Side-chain replacements in a nanobody against a cupin domain

The site on this target, an (S)-ureidoglycine aminohydrolase cupin domain-containing protein from Pseudomonadota, poses a problem of mixed chemistry. Its strands and loops place aromatic rings and a proline among acidic and basic side chains, so a binder must cover nonpolar surface while accommodating charges of both signs.

Target sequence: MSQIKIEHNPSEERLQELGVSGWEIWEKEVSKFPIDFDETECAYVLDGEILVTPAGGEPVRILPGDLVVFPAGLDSQWEVVKPLRKHYSYDFPDGI

Starting binder, a 115-residue nanobody (VHH): QVQLQESGGGLVQAGGSLRLSCAASGSISSSAHMTWYRQAPGKQREWVATMNLKGLKLYASSVEGRFTLSRDNAKNTVYLQMNSLKPEDTAVYYCNLMQRYTEYWGQGTQVTVSS

Backbone model:
Amino acid sequence: MSQIKIEHNPSEERLQELGVSGWEIWEKEVSKFPIDFDETECAYVLDGEILVTPAGGEPVRILPGDLVVFPAGLDSQWEVVKPLRKHYSYDFPDGI
Amino acid sequence: QVQLQESGGGLVQAGGSLRLSCAASGSISSSAHMTWYRQAPGKQREWVATMNLKGLKLYASSVEGRFTLSRDNAKNTVYLQMNSLKPEDTAVYYCNLMQRYTEYWGQGTQVTVSS
């Protein structure tokens, strides 16, 4: 079973080393929808709150300041609890 | 590109029913999902219901049990059956398709529920 990995409040130095400010931004209003990941995604939440539930698993709460890895093969249901703003990338350095 | 065309809106009395349609054309991914949103005058846009091509259907609590999603894959069309309509369901209903974080919007269809 693939696991969502969360690093809470990484330092600005770490975010700069990863290049987070150059990643795409996505915004989403309060809603529910599925996301099935074909590729591993790394995301950094700027604002909002989401619950992400892996298929057959328990909900994971994700908050501003979380650096998150969604592994390839993850099928999930998302609930955006507060309007979301996040960086995301499929092309990020190893070691996350 | 993806184009969406809504239809089926109108005026109905409370307790009545309407069926909205959203026809999609263009390049549609197997991972796409289609969503209905609504927006009443002076209010923020509200999520109503979402379905994907695998048969998953999700509803906002305010409409669950009254609204039902279905689809016709041959026509790339999603339907929203709205039963037991209430005045608070009055809004412009928008169809949305999302694939790979890109969203496509229809122009909306008005639903008005009179008391």

Residues are numbered sequentially along each chain, not by an antibody scheme. All structures and binding changes here are computed, not measured. Each variant makes one replacement in the current lead, which at first is the starting binder.

1. The replacement L56S, in CDR2, is predicted to loosen the binder's hold on the target. Leu56 rests against the target's Pro34, whereas the serine variant cannot be placed with confidence, so its contacts are unknown. A small polar side chain probably covers the proline ring less well. Leu56 stays.

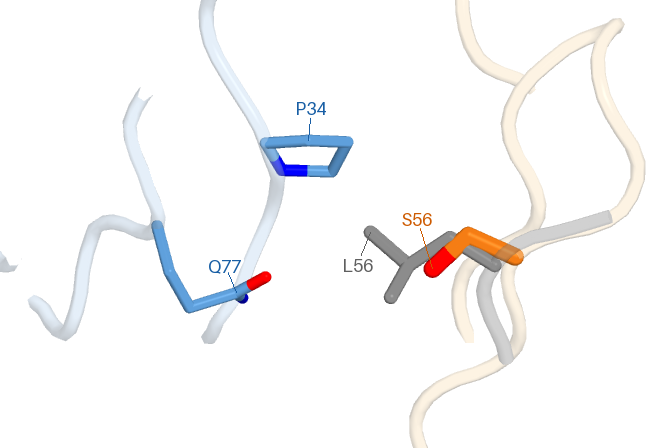
L56S near the target's Pro34 and Gln77, with the old side chain gray, the new one orange and target residues blue. These views use one predicted model apiece and draw its polar contacts as dashes; only those that persist from model to model count as bonds in the text.

2. With E103I, in CDR3, the complex is likely far looser than with the current lead. Glu103 forms a salt bridge with the target's Lys28, though it also lies near the like-charged Glu29. The variant has no reliable modelled position. Isoleucine cannot pair with lysine, which suggests that the attraction outweighs the repulsion, and Glu103 is kept.

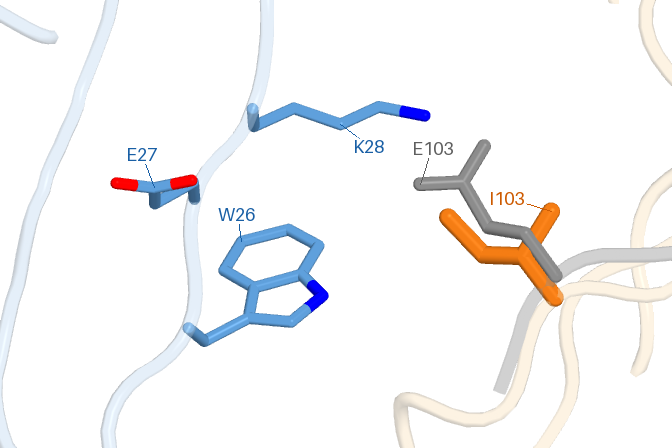
E103I beside the target's Trp26, Glu27 and Lys28.

3. In the L58E variant, the predicted bond with the target is much weaker. Leu58, in CDR2, lies against the target's Lys32, Phe33 and Gln77. Glutamate might seem a natural partner for the lysine, but no trustworthy arrangement emerges. The spot probably calls for nonpolar contact, including with the lysine's carbon chain. Leucine remains.

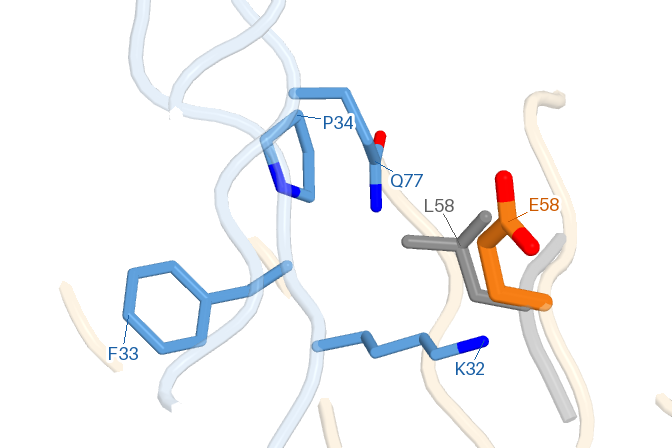
L58E with the target's Lys32, Phe33, Pro34 and Gln77.

4. Against the current lead, H33V has the advantage in predicted binding. His33, in CDR1, touches the target's Phe33 and Pro34, while valine touches only the proline. Losing a contact does not explain a gain, but a compact nonpolar group may suit the proline better than a polar ring does. Val33 is carried forward.

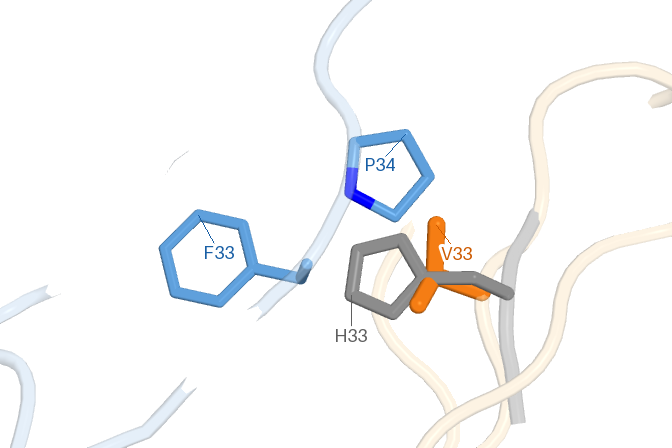
H33V beside the target's Phe33 and Pro34.

5. Variant L58N brings a large loss of predicted affinity. In the current lead, Leu58 meets the target's Lys32 and Phe33; with asparagine, how the binder sits is uncertain. Asparagine is close to leucine in size and uncharged, so polarity alone may be enough to spoil this contact. The lead is unchanged.

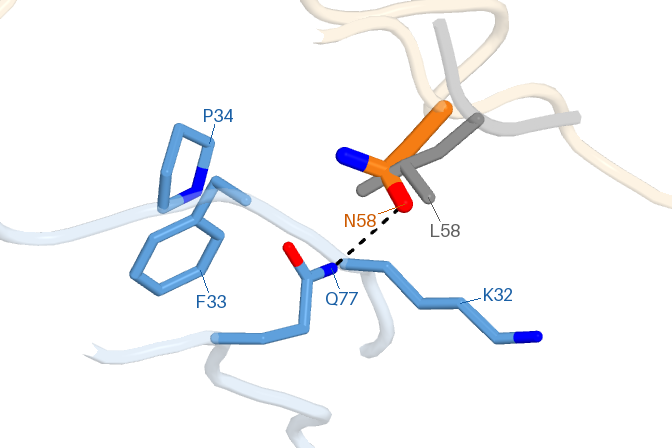
L58N with the target's Lys32, Phe33, Pro34 and Gln77.

6. Carrying S31K, the binder is predicted to bind better than the current lead. Its Ser31, in CDR1, has no lasting contact with the target. Lysine reaches the target's Asp36 and Asp38 and forms a salt bridge with the latter, so a long, positive side chain appears to recruit an acidic patch. Lys31 joins Val33 in the lead.

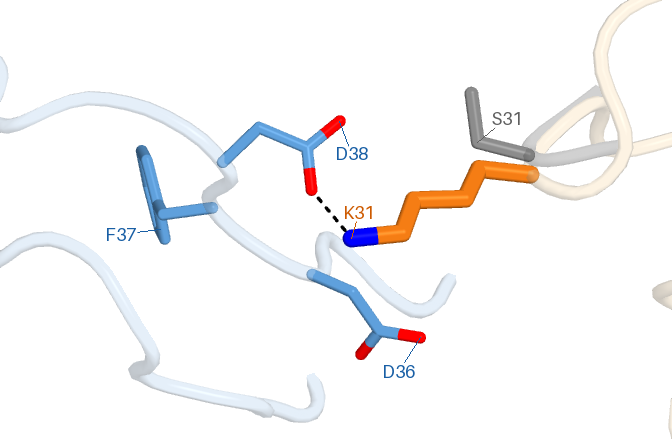
S31K beside the target's Asp36, Phe37 and Asp38.

7. The replacement K54H, in CDR2, leaves the predicted hold about as tight as before. Lys54 forms a salt bridge with the target's Asp36. Histidine makes no persistent contact, and the binder's Asn52 also leaves the target's Pro34. These contacts seem to add little, perhaps because Lys31 already engages the acidic patch. With nothing gained, Lys54 stays.

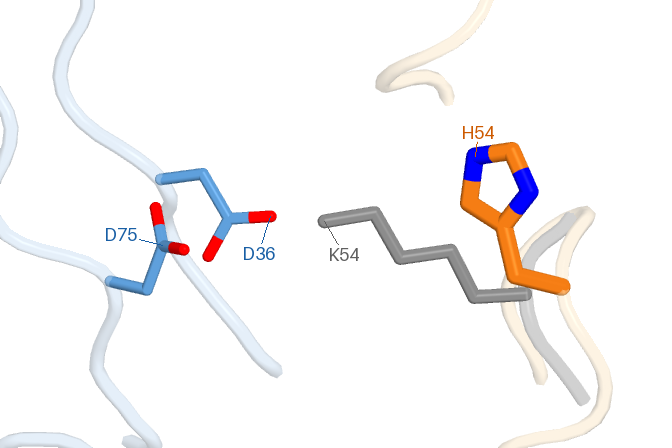
K54H with the target's Asp36 and Asp75.

8. With K31G, the complex is likely far looser. Glycine gives up the lysine's contacts with the target's Asp36 and Asp38, salt bridge included, and makes no stable ones of its own. This supports the value of a positive charge here, although glycine may also make CDR1 floppier. Lys31 is retained.

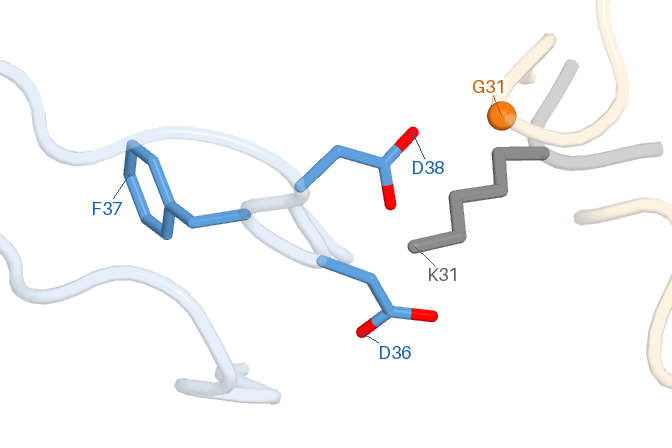
K31G beside the target's Asp36, Phe37 and Asp38.

9. In the Y101R variant, the computed bond with the target is much weaker. Tyr101, in CDR3, nestles among the target's Trp26, Ile35, Glu41, Lys86 and Tyr88, hydrogen bonding to Glu41 and Lys86. Arginine keeps the Trp26, Ile35 and Tyr88 contacts, adds a backbone hydrogen bond to Trp26 and forms a salt bridge with Glu41, while the binder's Glu103 settles against the target's Lys28. However, arginine also brings positive charge close to Lys86. That repulsion and the missing ring probably outweigh the additions, and tyrosine stays.

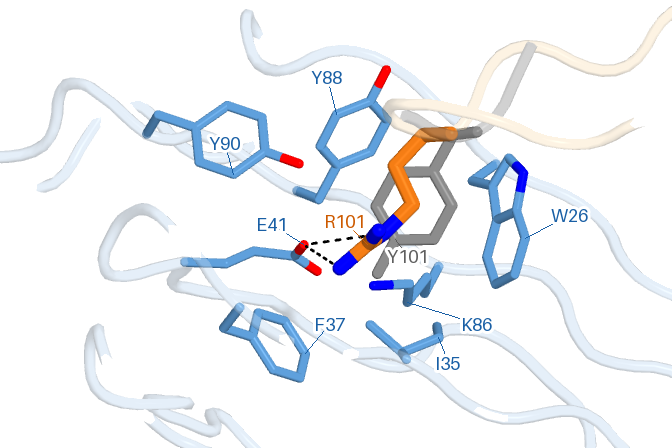
Y101R among the target's Trp26, Ile35, Glu41, Lys86 and Tyr88.

10. Between Y101D and the current lead, predicted binding favors the lead. Of tyrosine's partners on the target, aspartate keeps only Tyr88, which it touches and hydrogen bonds to. The binder's Glu103 is no longer near the target's Glu29, but any relief is insufficient. Aspartate is probably too short to fill the pocket, and it is not adopted.

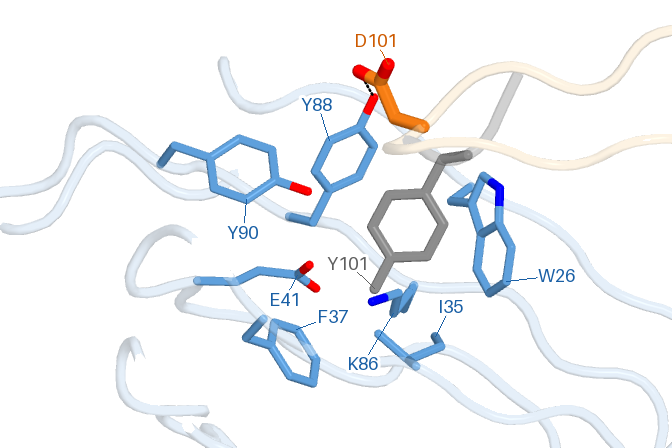
Y101D among the target's Trp26, Ile35, Glu41, Lys86 and Tyr88.

11. Variant N52D, in CDR2, gives a gain in predicted affinity. Asparagine and aspartate both lie against the target's Pro34, and the binder's Leu58 loses touch with the target's Phe33. The contacts do not account for the gain, though the added charge could act on the loop's shape. Asp52 enters the lead alongside Lys31 and Val33.

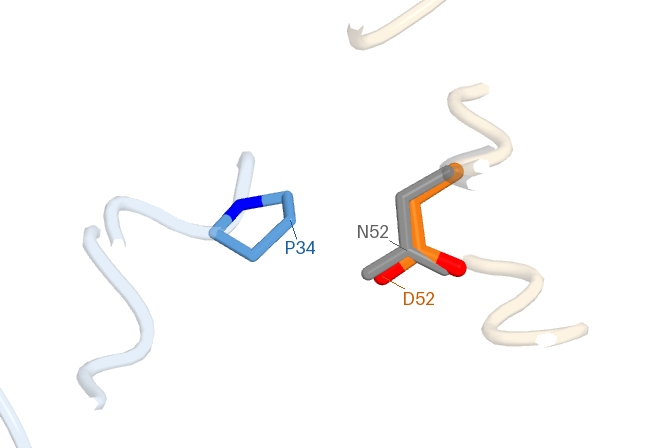
N52D next to the target's Pro34.

12. Carrying T50I, the binder is expected to bind far worse. Thr50, in CDR2, hydrogen bonds to the backbone of the target's Lys32 and rests on Phe33. Isoleucine merely touches Lys32, and the binder's Leu58 comes away from Lys32 and Gln77. The missing hydroxyl and extra bulk likely remove an anchor and disturb its neighbor. Thr50 is kept.

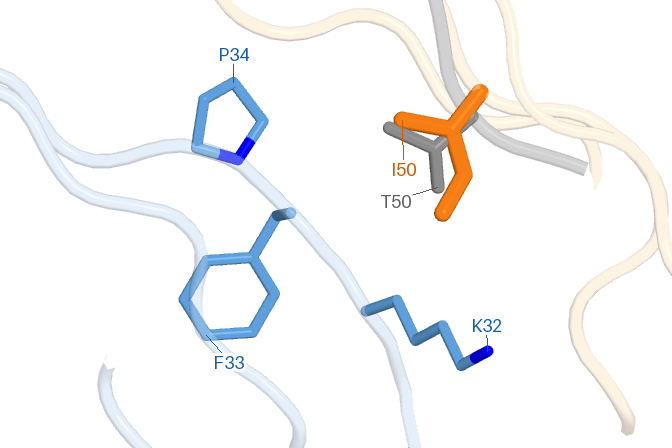
T50I with the target's Lys32, Phe33 and Pro34.

13. The replacement Y101N makes the predicted hold far looser. Asparagine hydrogen bonds to the target's Glu41 and Tyr90 and touches Tyr88, but loses tyrosine's contacts with Trp26, Ile35 and Lys86. Elsewhere, the binder's Tyr37 loses its hydrogen bond to the target's Glu29, and Leu58 parts from Gln77. Polar bonds apparently cannot substitute for a filled pocket, so Tyr101 remains.

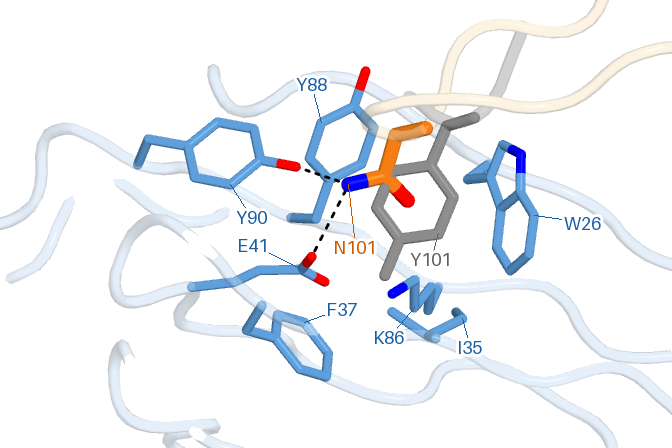
Y101N among the target's Trp26, Ile35, Glu41, Lys86, Tyr88 and Tyr90.

14. With L58V, the complex is likely looser than with the current lead. Leucine reaches the target's Lys32 and Gln77, valine only Lys32. Valine is nonpolar but one carbon smaller, and probably fills the space less completely. The lead keeps leucine.

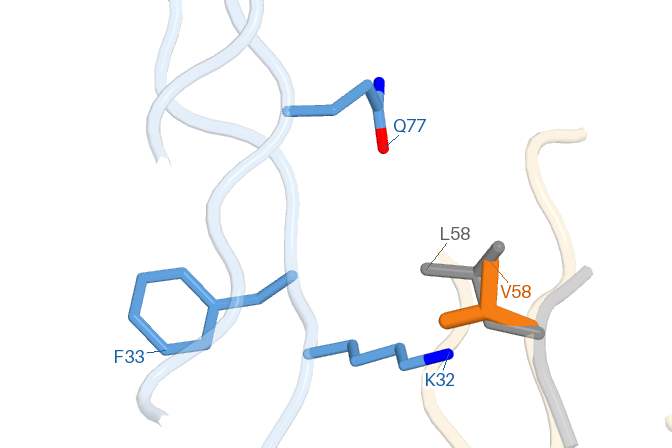
L58V with the target's Lys32, Phe33 and Gln77.

15. In the M34I variant, the modelled bond with the target is about as strong as in the current lead. Neither methionine nor isoleucine at this CDR1 position makes sustained contact with the target, consistent with a conservative exchange outside the interface. Met34 stays.

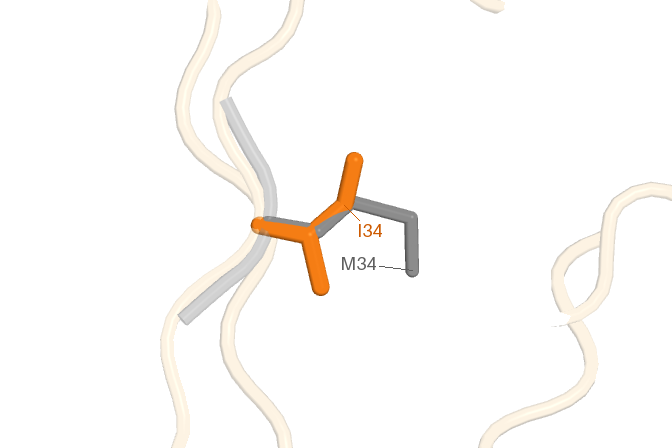
M34I, with no target residue near enough to be drawn.

16. L58I and the current lead roughly tie in predicted binding. Like valine, isoleucine keeps the contact with the target's Lys32 and loses Gln77, yet here there is no evident cost. Nonpolar volume, which isoleucine shares with leucine, therefore seems more important than touching Gln77. The lead is unchanged.

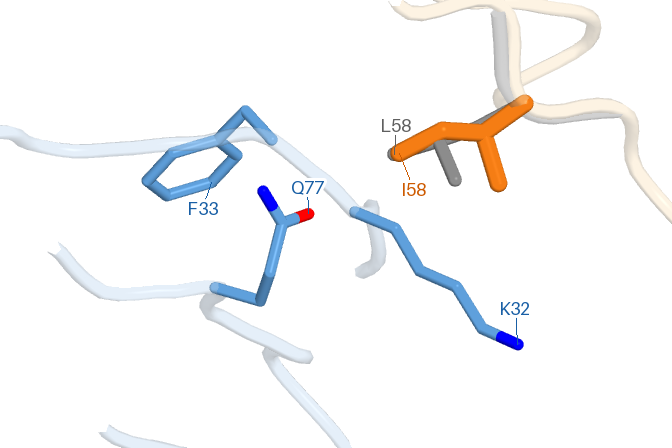
L58I with the target's Lys32, Phe33 and Gln77.

17. Variant Y101L shows a loss of predicted affinity. Leucine preserves the backbone hydrogen bond to the target's Trp26 that tyrosine makes in the current lead, along with packing against Trp26 and Tyr88. It misses Ile35 and cannot hydrogen bond to Glu41 or Lys86. Nonpolar bulk appears to do only part of the job, and tyrosine is retained.

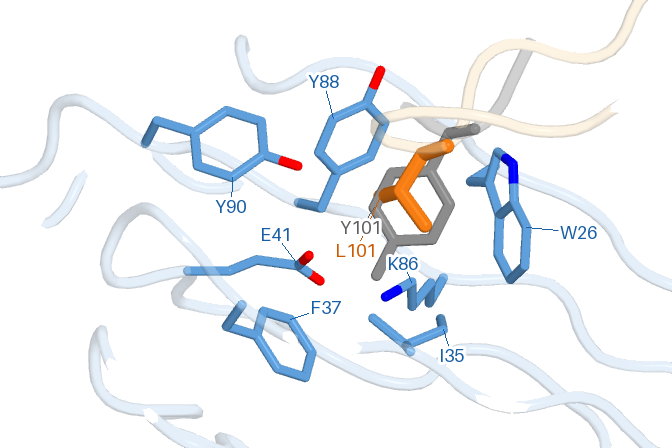
Y101L among the target's Trp26, Ile35, Glu41, Lys86 and Tyr88.

18. Carrying L58H, the binder is predicted to bind far worse than the current lead. Histidine still touches the target's Lys32 and trades leucine's packing on Gln77 for a hydrogen bond, while the binder's Leu56 slips off the target's Pro34. As with glutamate and asparagine, polarity seems poorly tolerated here, even with a bonding partner. Leu58 stays.

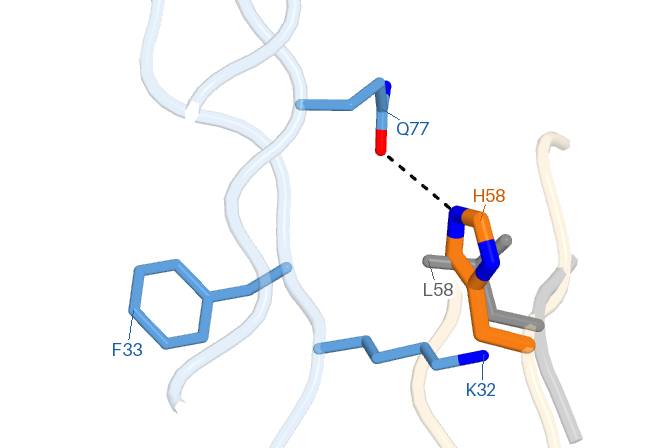
L58H with the target's Lys32, Phe33 and Gln77.

The best design overall carries S31K, H33V and N52D. Its interface is modelled with confidence, and its predicted binding is far better than that of the starting binder.

Final sequence: QVQLQESGGGLVQAGGSLRLSCAASGSISSKAVMTWYRQAPGKQREWVATMDLKGLKLYASSVEGRFTLSRDNAKNTVYLQMNSLKPEDTAVYYCNLMQRYTEYWGQGTQVTVSS

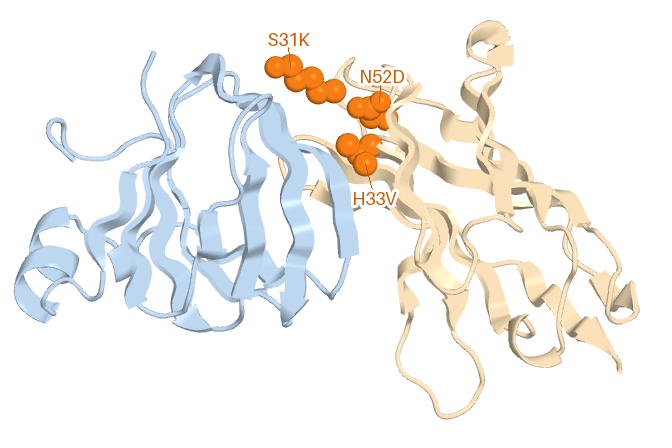
The whole final complex, with the target pale blue, the binder pale orange and side chains that differ from the start as orange spheres.

In CDR3, the predictions favor tyrosine at binder position 101, where its ring lies among the target's Trp26, Ile35 and Tyr88 and its hydroxyl can serve both Glu41 and Lys86. They also favor glutamate at 103, opposite the target's Lys28. In CDR1, they favor lysine at 31, reaching the target's Asp38, and a compact valine at 33, against Pro34.

In CDR2, the preferred residues are threonine at 50 for the backbone of the target's Lys32, aspartate at 52 and leucine at 56 beside Pro34, and leucine or isoleucine at 58 against Lys32. Binder positions 34 and 54 each tolerate the one alternative tried. The final interface also includes the framework residues Tyr37, Arg45 and Trp47, and Met98 in CDR3, whose importance is untested.

The predictions disfavor polar or undersized side chains at binder positions 56 and 58, glycine at 31, isoleucine at 50 or 103, and every substitute tried for Tyr101. On this surface, a new hydrogen bond or salt bridge is not expected to pay off when it comes at the cost of well-fitted nonpolar packing.